The target is UPF0434 protein MBELCI_0233 from Alphaproteobacteria: MTDDPNLPGDLPPPPVPPVDPIPDPGPDPRAGRAAFDRRMLEALVCPQTQGPLTYDAERQELVSRAANLAYPIRGGIPVMLADEARALE

The starting binder was this nanobody: QVQLVESGGGLVQAGGSLRLSCVVSGSSFDSPGMGWYRQAPGKQRELVAAIIFGDMKAYVDSVKGRFTISKDNAKKTVYLQMNSLKPEDTADYFCNLALSLYGDDEVWGQGTQVTVSS

Predicted starting complex, target first:
Amino acid sequence: MTDDPNLPGDLPPPPVPPVDPIPDPGPDPRAGRAAFDRRMLEALVCPQTQGPLTYDAERQELVSRAANLAYPIRGGIPVMLADEARALE
Amino acid sequence: QVQLVESGGGLVQAGGSLRLSCVVSGSSFDSPGMGWYRQAPGKQRELVAAIIFGDMKAYVDSVKGRFTISKDNAKKTVYLQMNSLKPEDTADYFCNLALSLYGDDEVWGQGTQVTVSS
């Protein structure tokens, strides 16, 4: 994604596919399952522990303290793979 | 705690432009989800645009190409640039900020009215 008007932007990496299209929501603003739905955030759990994650905006990571891992977020998309994760100290 | 203050609404003729601002106070500006919703008279509140994980932008189809969401981290402000406004864009516009990944842990502003006259 290269057309972000917020320049100088961190552009998303090319190999990450786009998220689902923005839904055409009916009367419920939280309906639809495309690019943003607050309930989609609730589905994000640590793949090793199924436990909760903490968002670290500065590092762009989702932190699993139970697994001692921080999963990277690349272009706004979490990479939930242990071999991509940073080990916590 | 976290507070949201919207501004920039008003009366504008169709085809015109407005820029909404949402100033975030507190320690939660680095939210996993920031966005603008709107509610027209007699209708339910609907998503307009969102920034997900500080980077990914999402828009409802009816505003694509006309509205742009952005943020300024230094000013702790989320913007909605609204171009080519149509009467159907008339609504109260609300800023929303997710405080966590889970639950309904969120903050809403009090809203700013946008009225688009033909």

The site centred on a hydrophobic patch formed by the target's Leu41, Leu44, Tyr55, Leu62, Ile73 and Pro78, with Phe36 and the helical residues Arg38 and Glu42 nearby. The nanobody began with CDR2 against the patch and CDR3 along the charged helix. Numbering runs sequentially along each chain, not by an antibody scheme. All structures and binding effects here were computed, not measured.

The first variant changed leucine 101 to proline in CDR3, and the predicted effect was negative. Leu101 had rested on the target's Leu53 and shared a backbone hydrogen bond with Glu42. The variant could not be placed reliably, perhaps because proline restricts the backbone and cannot reach as far as leucine. The starting sequence remained the working design.

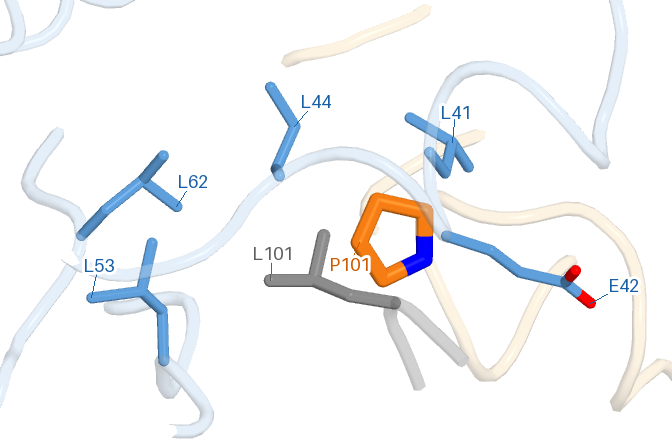
Leucine 101 to proline near the target's Glu42 and Leu53, with the old side chain gray, the new one orange and target residues blue. In every panel, a dashed line is a polar contact in that particular model; the text counts only contacts that most of the models share.

Changing lysine 57 to arginine in CDR2 was expected to enhance affinity. Neither side chain touched the target consistently, so direct contacts do not explain this, although the pose shifted and the binder's Leu101 gained packing on the target's Tyr55. Arg57 joined the working design.

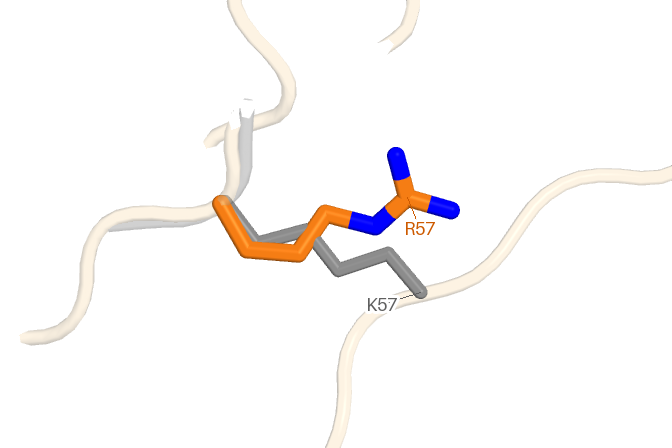
Lysine 57 to arginine, with no target residue near enough to show.

With leucine 101 to glutamine, tyrosine 102 to phenylalanine and glycine 103 to asparagine, predicted affinity was far lower. Leu101 had lain against the target's Leu53 and Tyr55, Tyr102 had hydrogen-bonded to the backbone of Leu44 and Leu53, and the Gly103 backbone had bonded to Arg38 and Glu42. No dependable pose remained. Lost hydrophobic packing and a lost hydroxyl are both plausible causes.

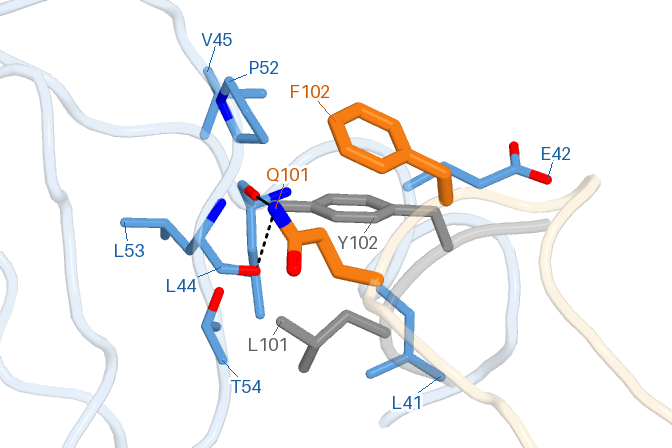
Leucine 101 to glutamine and tyrosine 102 to phenylalanine near the target's Glu42, Leu44, Pro52 and Leu53.

Phenylalanine 53 to valine, paired with aspartate 55 to glycine, was expected to give a much weaker binder. The binder's Phe53 had filled the hydrophobic patch while Asp55 leaned on the target's Gly75. The variant's position was uncertain. Valine probably left much of the patch unfilled, though the glycine may also have contributed.

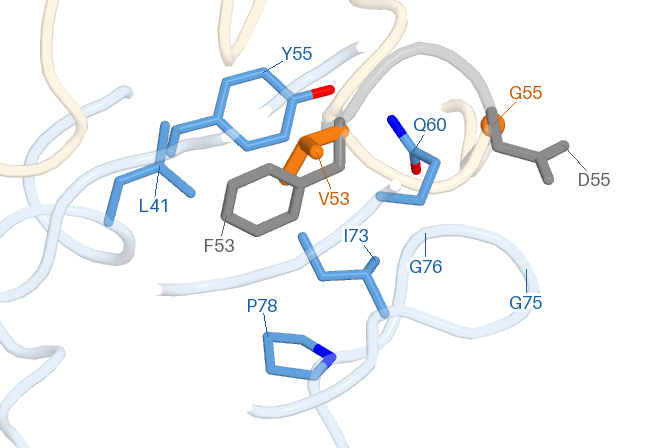
Phenylalanine 53 to valine and aspartate 55 to glycine near the target's Leu41, Tyr55, Ile73 and Gly75.

The modelled interface deteriorated sharply with alanine 58 to glutamate plus alanine 98 to glycine. These alanines had touched the target's Phe36 and Arg38, respectively. One edit added charge beside an aromatic ring and the other removed a methyl group, but without a credible pose neither could be singled out.

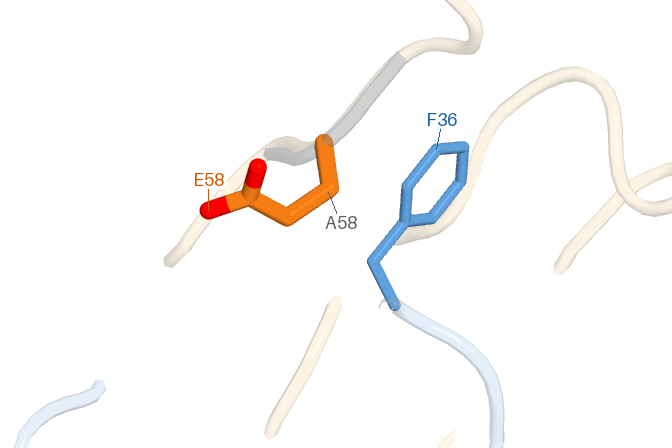
Alanine 58 to glutamate beside the target's Phe36.

Alanine 98 to leucine, on its own, had a strongly negative predicted effect. The contact with the target's Arg38 gave way to an unresolved binding mode. The larger side chain may not have fitted the loops as they were then arranged.

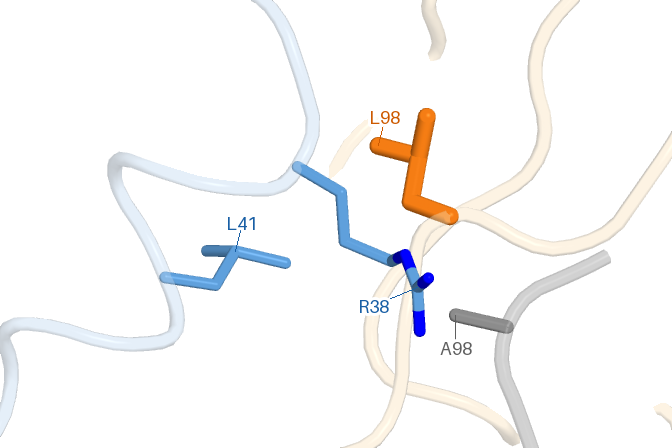
Alanine 98 to leucine near the target's Arg38 and Leu41.

Next came phenylalanine 53 to tryptophan with aspartate 104 to alanine, expected to reduce affinity greatly. Removing the binder's Asp104 took away a like charge near the target's Glu42, yet the complex could not be modelled with confidence. Tryptophan may have been too bulky for the patch, although it was not tested alone.

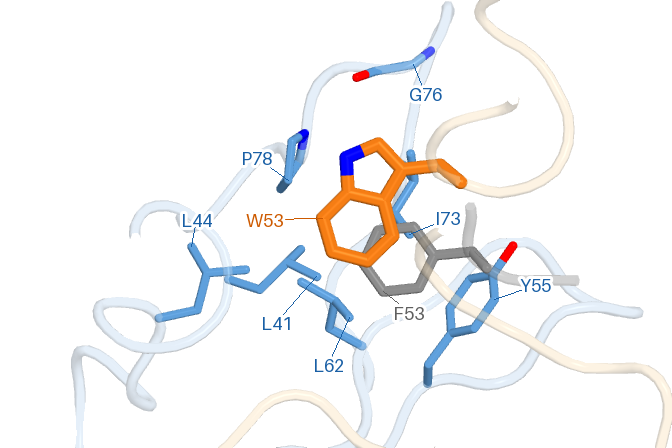
Phenylalanine 53 to tryptophan among the target's Leu41, Leu44, Tyr55, Leu62 and Ile73.

Combining phenylalanine 53 to isoleucine, tyrosine 59 to lysine and glycine 103 to tyrosine left predicted affinity far lower. The binder's Tyr59 had no regular contact to lose, but the other edits replaced the flat ring in the patch and added bulk beside the target's Arg38 and Glu42. Either could explain why no clear pose emerged.

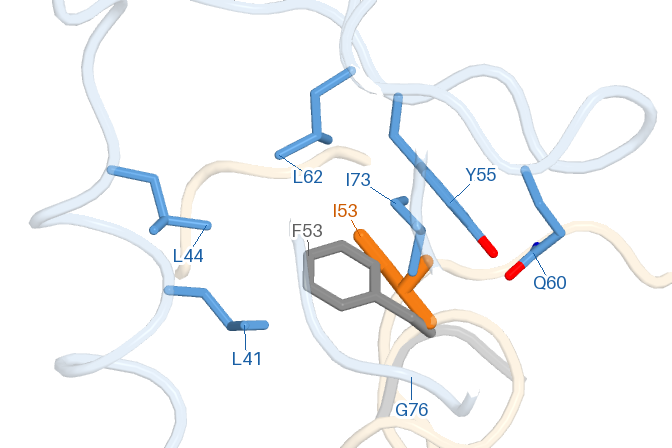
Isoleucine replacing phenylalanine 53 near the target's Leu41, Tyr55, Leu62 and Ile73.

Methionine 56 to arginine left predicted affinity essentially unchanged. The pose shifted, but both long side chains lay against the target's Gly76, and the new charge found no partner. The working design kept Met56.

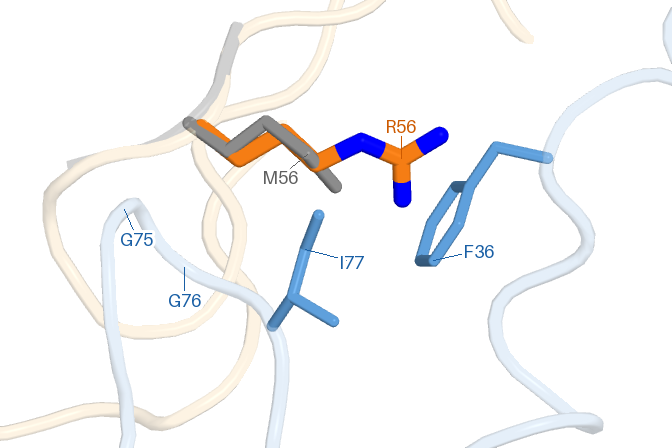
Methionine 56 to arginine near the target's Phe36, Gly75, Gly76 and Ile77.

A variant carrying aspartate 55 to glycine, arginine 57 to lysine and alanine 58 to glutamate was expected to be a weaker binder. In its shifted pose, Gly55 only grazed the target's Gly75, Glu58 only brushed Ala35 and Phe36, and position 57 still made no lasting contact. Looser CDR2 packing may account for the loss.

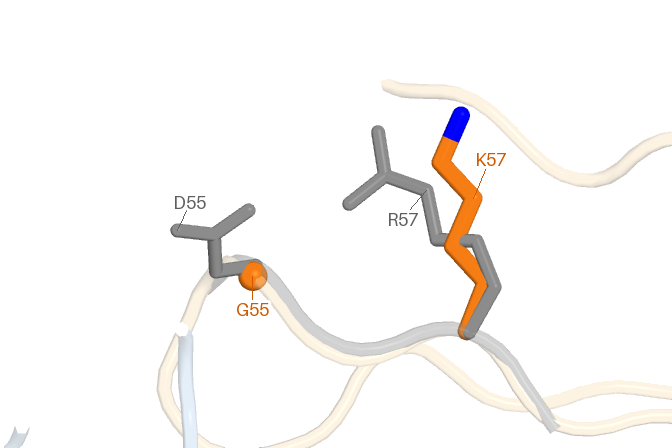
Aspartate 55 to glycine and arginine 57 to lysine, with no target residue in drawing range.

For aspartate 30 to lysine in CDR1, the predicted effect was neutral. The pose moved, and lysine kept the contact with the target's Ala57 while adding a salt bridge to its Glu58. Exposed charge pairs often gain little over interacting with water, which may apply here. Asp30 stayed.

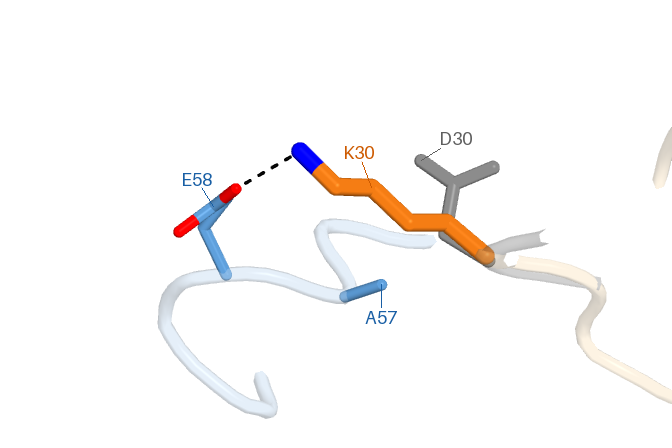
Aspartate 30 to lysine beside the target's Ala57 and Glu58.

Phenylalanine 53 to tyrosine together with aspartate 105 to leucine made the modelled interface deteriorate severely. The binder's Asp105 had only skimmed the target's Arg38, whereas Phe53 was surrounded by the patch. No trustworthy pose was found. Burying a hydroxyl among nonpolar groups is a likely cost, though the two edits were not separated.

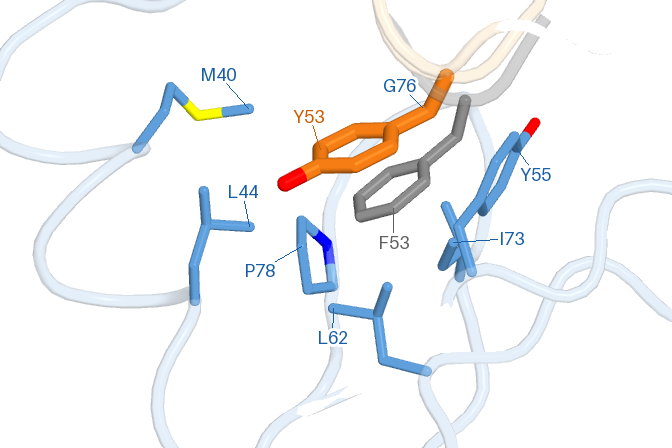
Phenylalanine 53 to tyrosine near the target's Leu44, Tyr55, Leu62, Ile73 and Pro78.

Leucine 101 to phenylalanine was expected to reduce affinity substantially. Leucine had fitted against the target's Leu53 and Tyr55, while the aromatic variant had no well-defined placement. Taken with the proline result, this suggests that shape mattered here as well as hydrophobicity.

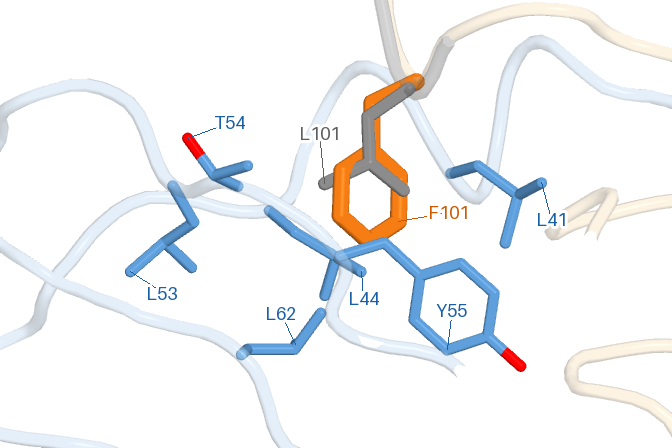
Leucine 101 to phenylalanine near the target's Leu41, Leu53 and Tyr55.

With glycine 33 to phenylalanine, aspartate 55 to arginine and glycine 103 to proline, the modelled interface improved. Where Gly33 had hardly reached the target's Leu41, the new ring packed against both Leu41 and Arg38. Arg55 made only glancing contacts, and Pro103 rested on Glu42 in place of glycine's backbone hydrogen bonds.

As the pose shifted, the binder's Ile52 reached the target's Leu41 and the Phe53 backbone bonded to Gln60, while packing of Phe53 on Leu44, Met56 on Gly76 and Tyr102 on Glu42 was lost. Better coverage of the helix is a plausible explanation, but no edit was isolated. All three were carried forward.

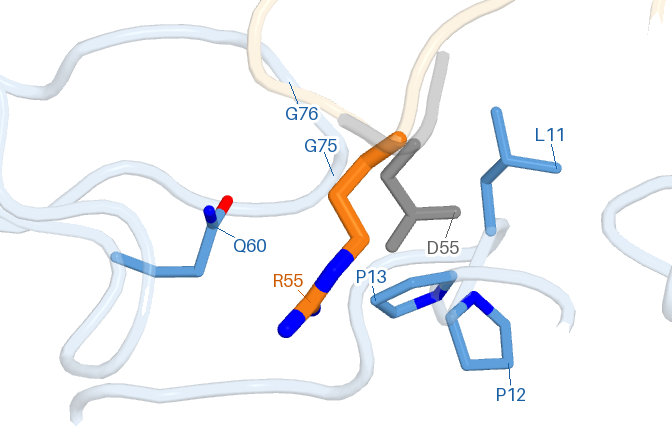
Aspartate 55 to arginine near the target's Pro13, Gln60, Gly75 and Gly76.

Phenylalanine 53 to asparagine, as a single edit, gave far lower predicted affinity. The nanobody took a different pose, with Asn53 out of the patch and loosely touching the target's Pro78 through Leu81. Its former backbone bonds to Tyr55 and Gln60 were gone too. This was the most direct evidence that the ring anchored the complex.

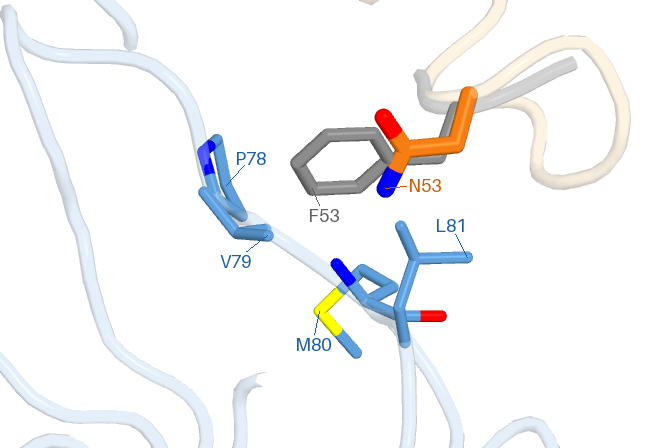
Phenylalanine 53 to asparagine near the target's Pro78, Val79, Met80 and Leu81.

Methionine 56 to arginine was tried again, and the predicted effect was positive. In this working design, Met56 had only light contact with the target's Gly75, Gly76 and Ile77, and arginine restored packing on Gly76 as the pose adjusted. That may be why it helped here but not when methionine already made the contact. Arg56 was kept.

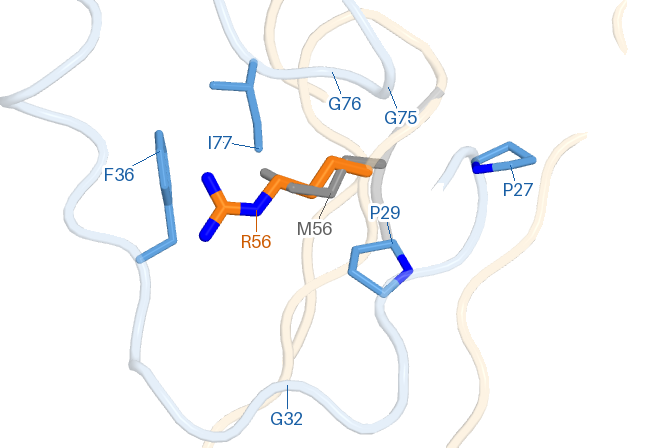
Methionine 56 to arginine near the target's Phe36, Gly75, Gly76 and Ile77.

Reverting arginine 57 to lysine made no appreciable difference to predicted affinity. The pose shifted, but neither residue engaged the target steadily, so arginine's earlier advantage seems to have depended on context. The working design retained Arg57.

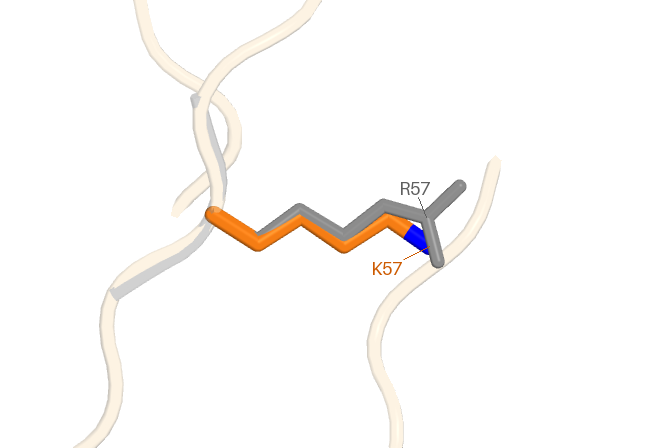
Arginine 57 to lysine, with no target residue close by.

Aspartate 30 to lysine, phenylalanine 53 to glutamine and arginine 56 to serine together were expected to make a much weaker binder. The nanobody settled differently: Lys30 lost the target's Ala57, Gln53 left the patch for Leu81, and Ser56 traded Gly76 for faint contacts with Leu44, Val45 and Met80. The resemblance to the asparagine variant points to loss of the ring as the main cause.

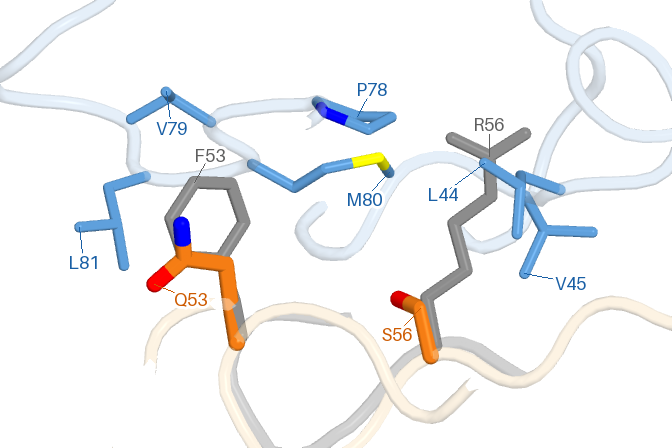
Phenylalanine 53 to glutamine and arginine 56 to serine near the target's Leu44, Val45, Met80 and Leu81.

Alanine 58 to glutamate with alanine 98 to leucine gave higher predicted affinity. Glu58 kept the contact with the target's Phe36, and Leu98 packed on Arg38 and Leu41, where alanine had scarcely reached Arg38. The shifted pose brought the binder's Arg55 against the target's Gly75 and its Lys64 into a salt bridge with Asp20. It also put the binder's Asp72 near the like-charged Asp10 and cost the packing of Pro103 on Glu42 and Glu106 on Arg38.

Both edits had appeared in unfavorable variants before. The intervening changes may have made room for leucine, or the pair may have worked jointly. Both were kept.

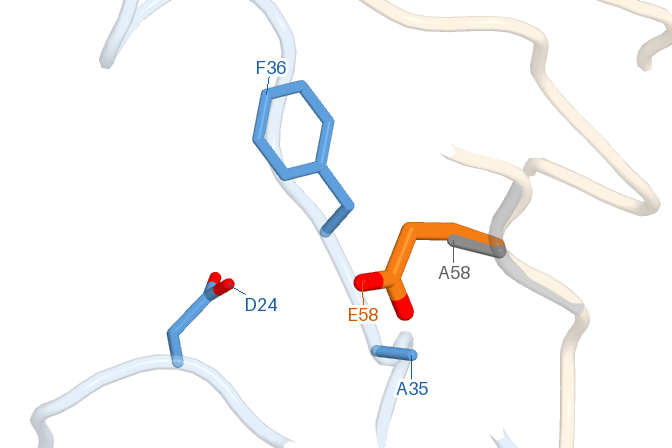
Alanine 58 to glutamate near the target's Asp24, Ala35 and Phe36.

That variant was the best overall and was expected to be a much stronger binder than the start. It carried Phe33, Arg55, Arg56, Arg57, Glu58, Leu98 and Pro103, and its interface was modelled with confidence: QVQLVESGGGLVQAGGSLRLSCVVSGSSFDSPFMGWYRQAPGKQRELVAAIIFGRRREYVDSVKGRFTISKDNAKKTVYLQMNSLKPEDTADYFCNLLLSLYPDDEVWGQGTQVTVSS

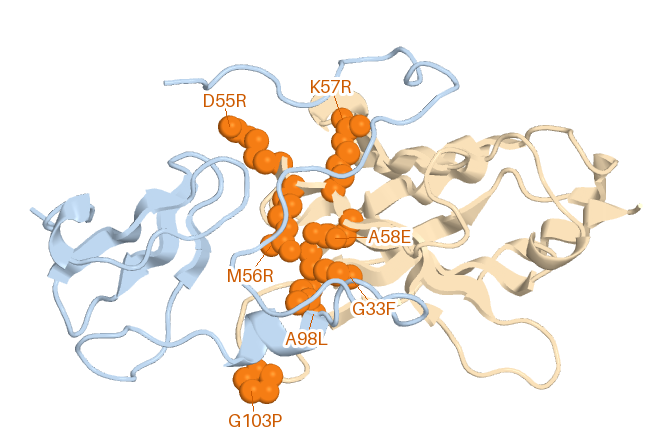
The final complex, with the target pale blue, the binder pale orange and side chains that differ from the start as orange spheres.

For this target, the predictions favor phenylalanine at binder position 53, filling the hydrophobic patch with its backbone bonded to the target's Tyr55 and Gln60. They also favor leucine at 101 against the target's Leu41 and Leu53, with Tyr102 retained beside Pro52. The best design covered the target's Phe36, Arg38 and Leu41 with nonpolar side chains, including Ile52, Phe33 and Leu98, though the last two were favorable only in combination with other edits. Around that core, the binder's Arg56 reached the target's Gly76, and Glu106 and Lys64 formed salt bridges with Arg38 and Asp20.

The predictions argue against replacing Phe53, since every variant that did so fared much worse, and against proline or an aromatic ring at 101. An extra peripheral salt bridge, like the one from position 30, offered no clear gain. Edits at 56, 57, 58 and 98 fared differently depending on the rest of the sequence, so they are worth retesting whenever the pose moves.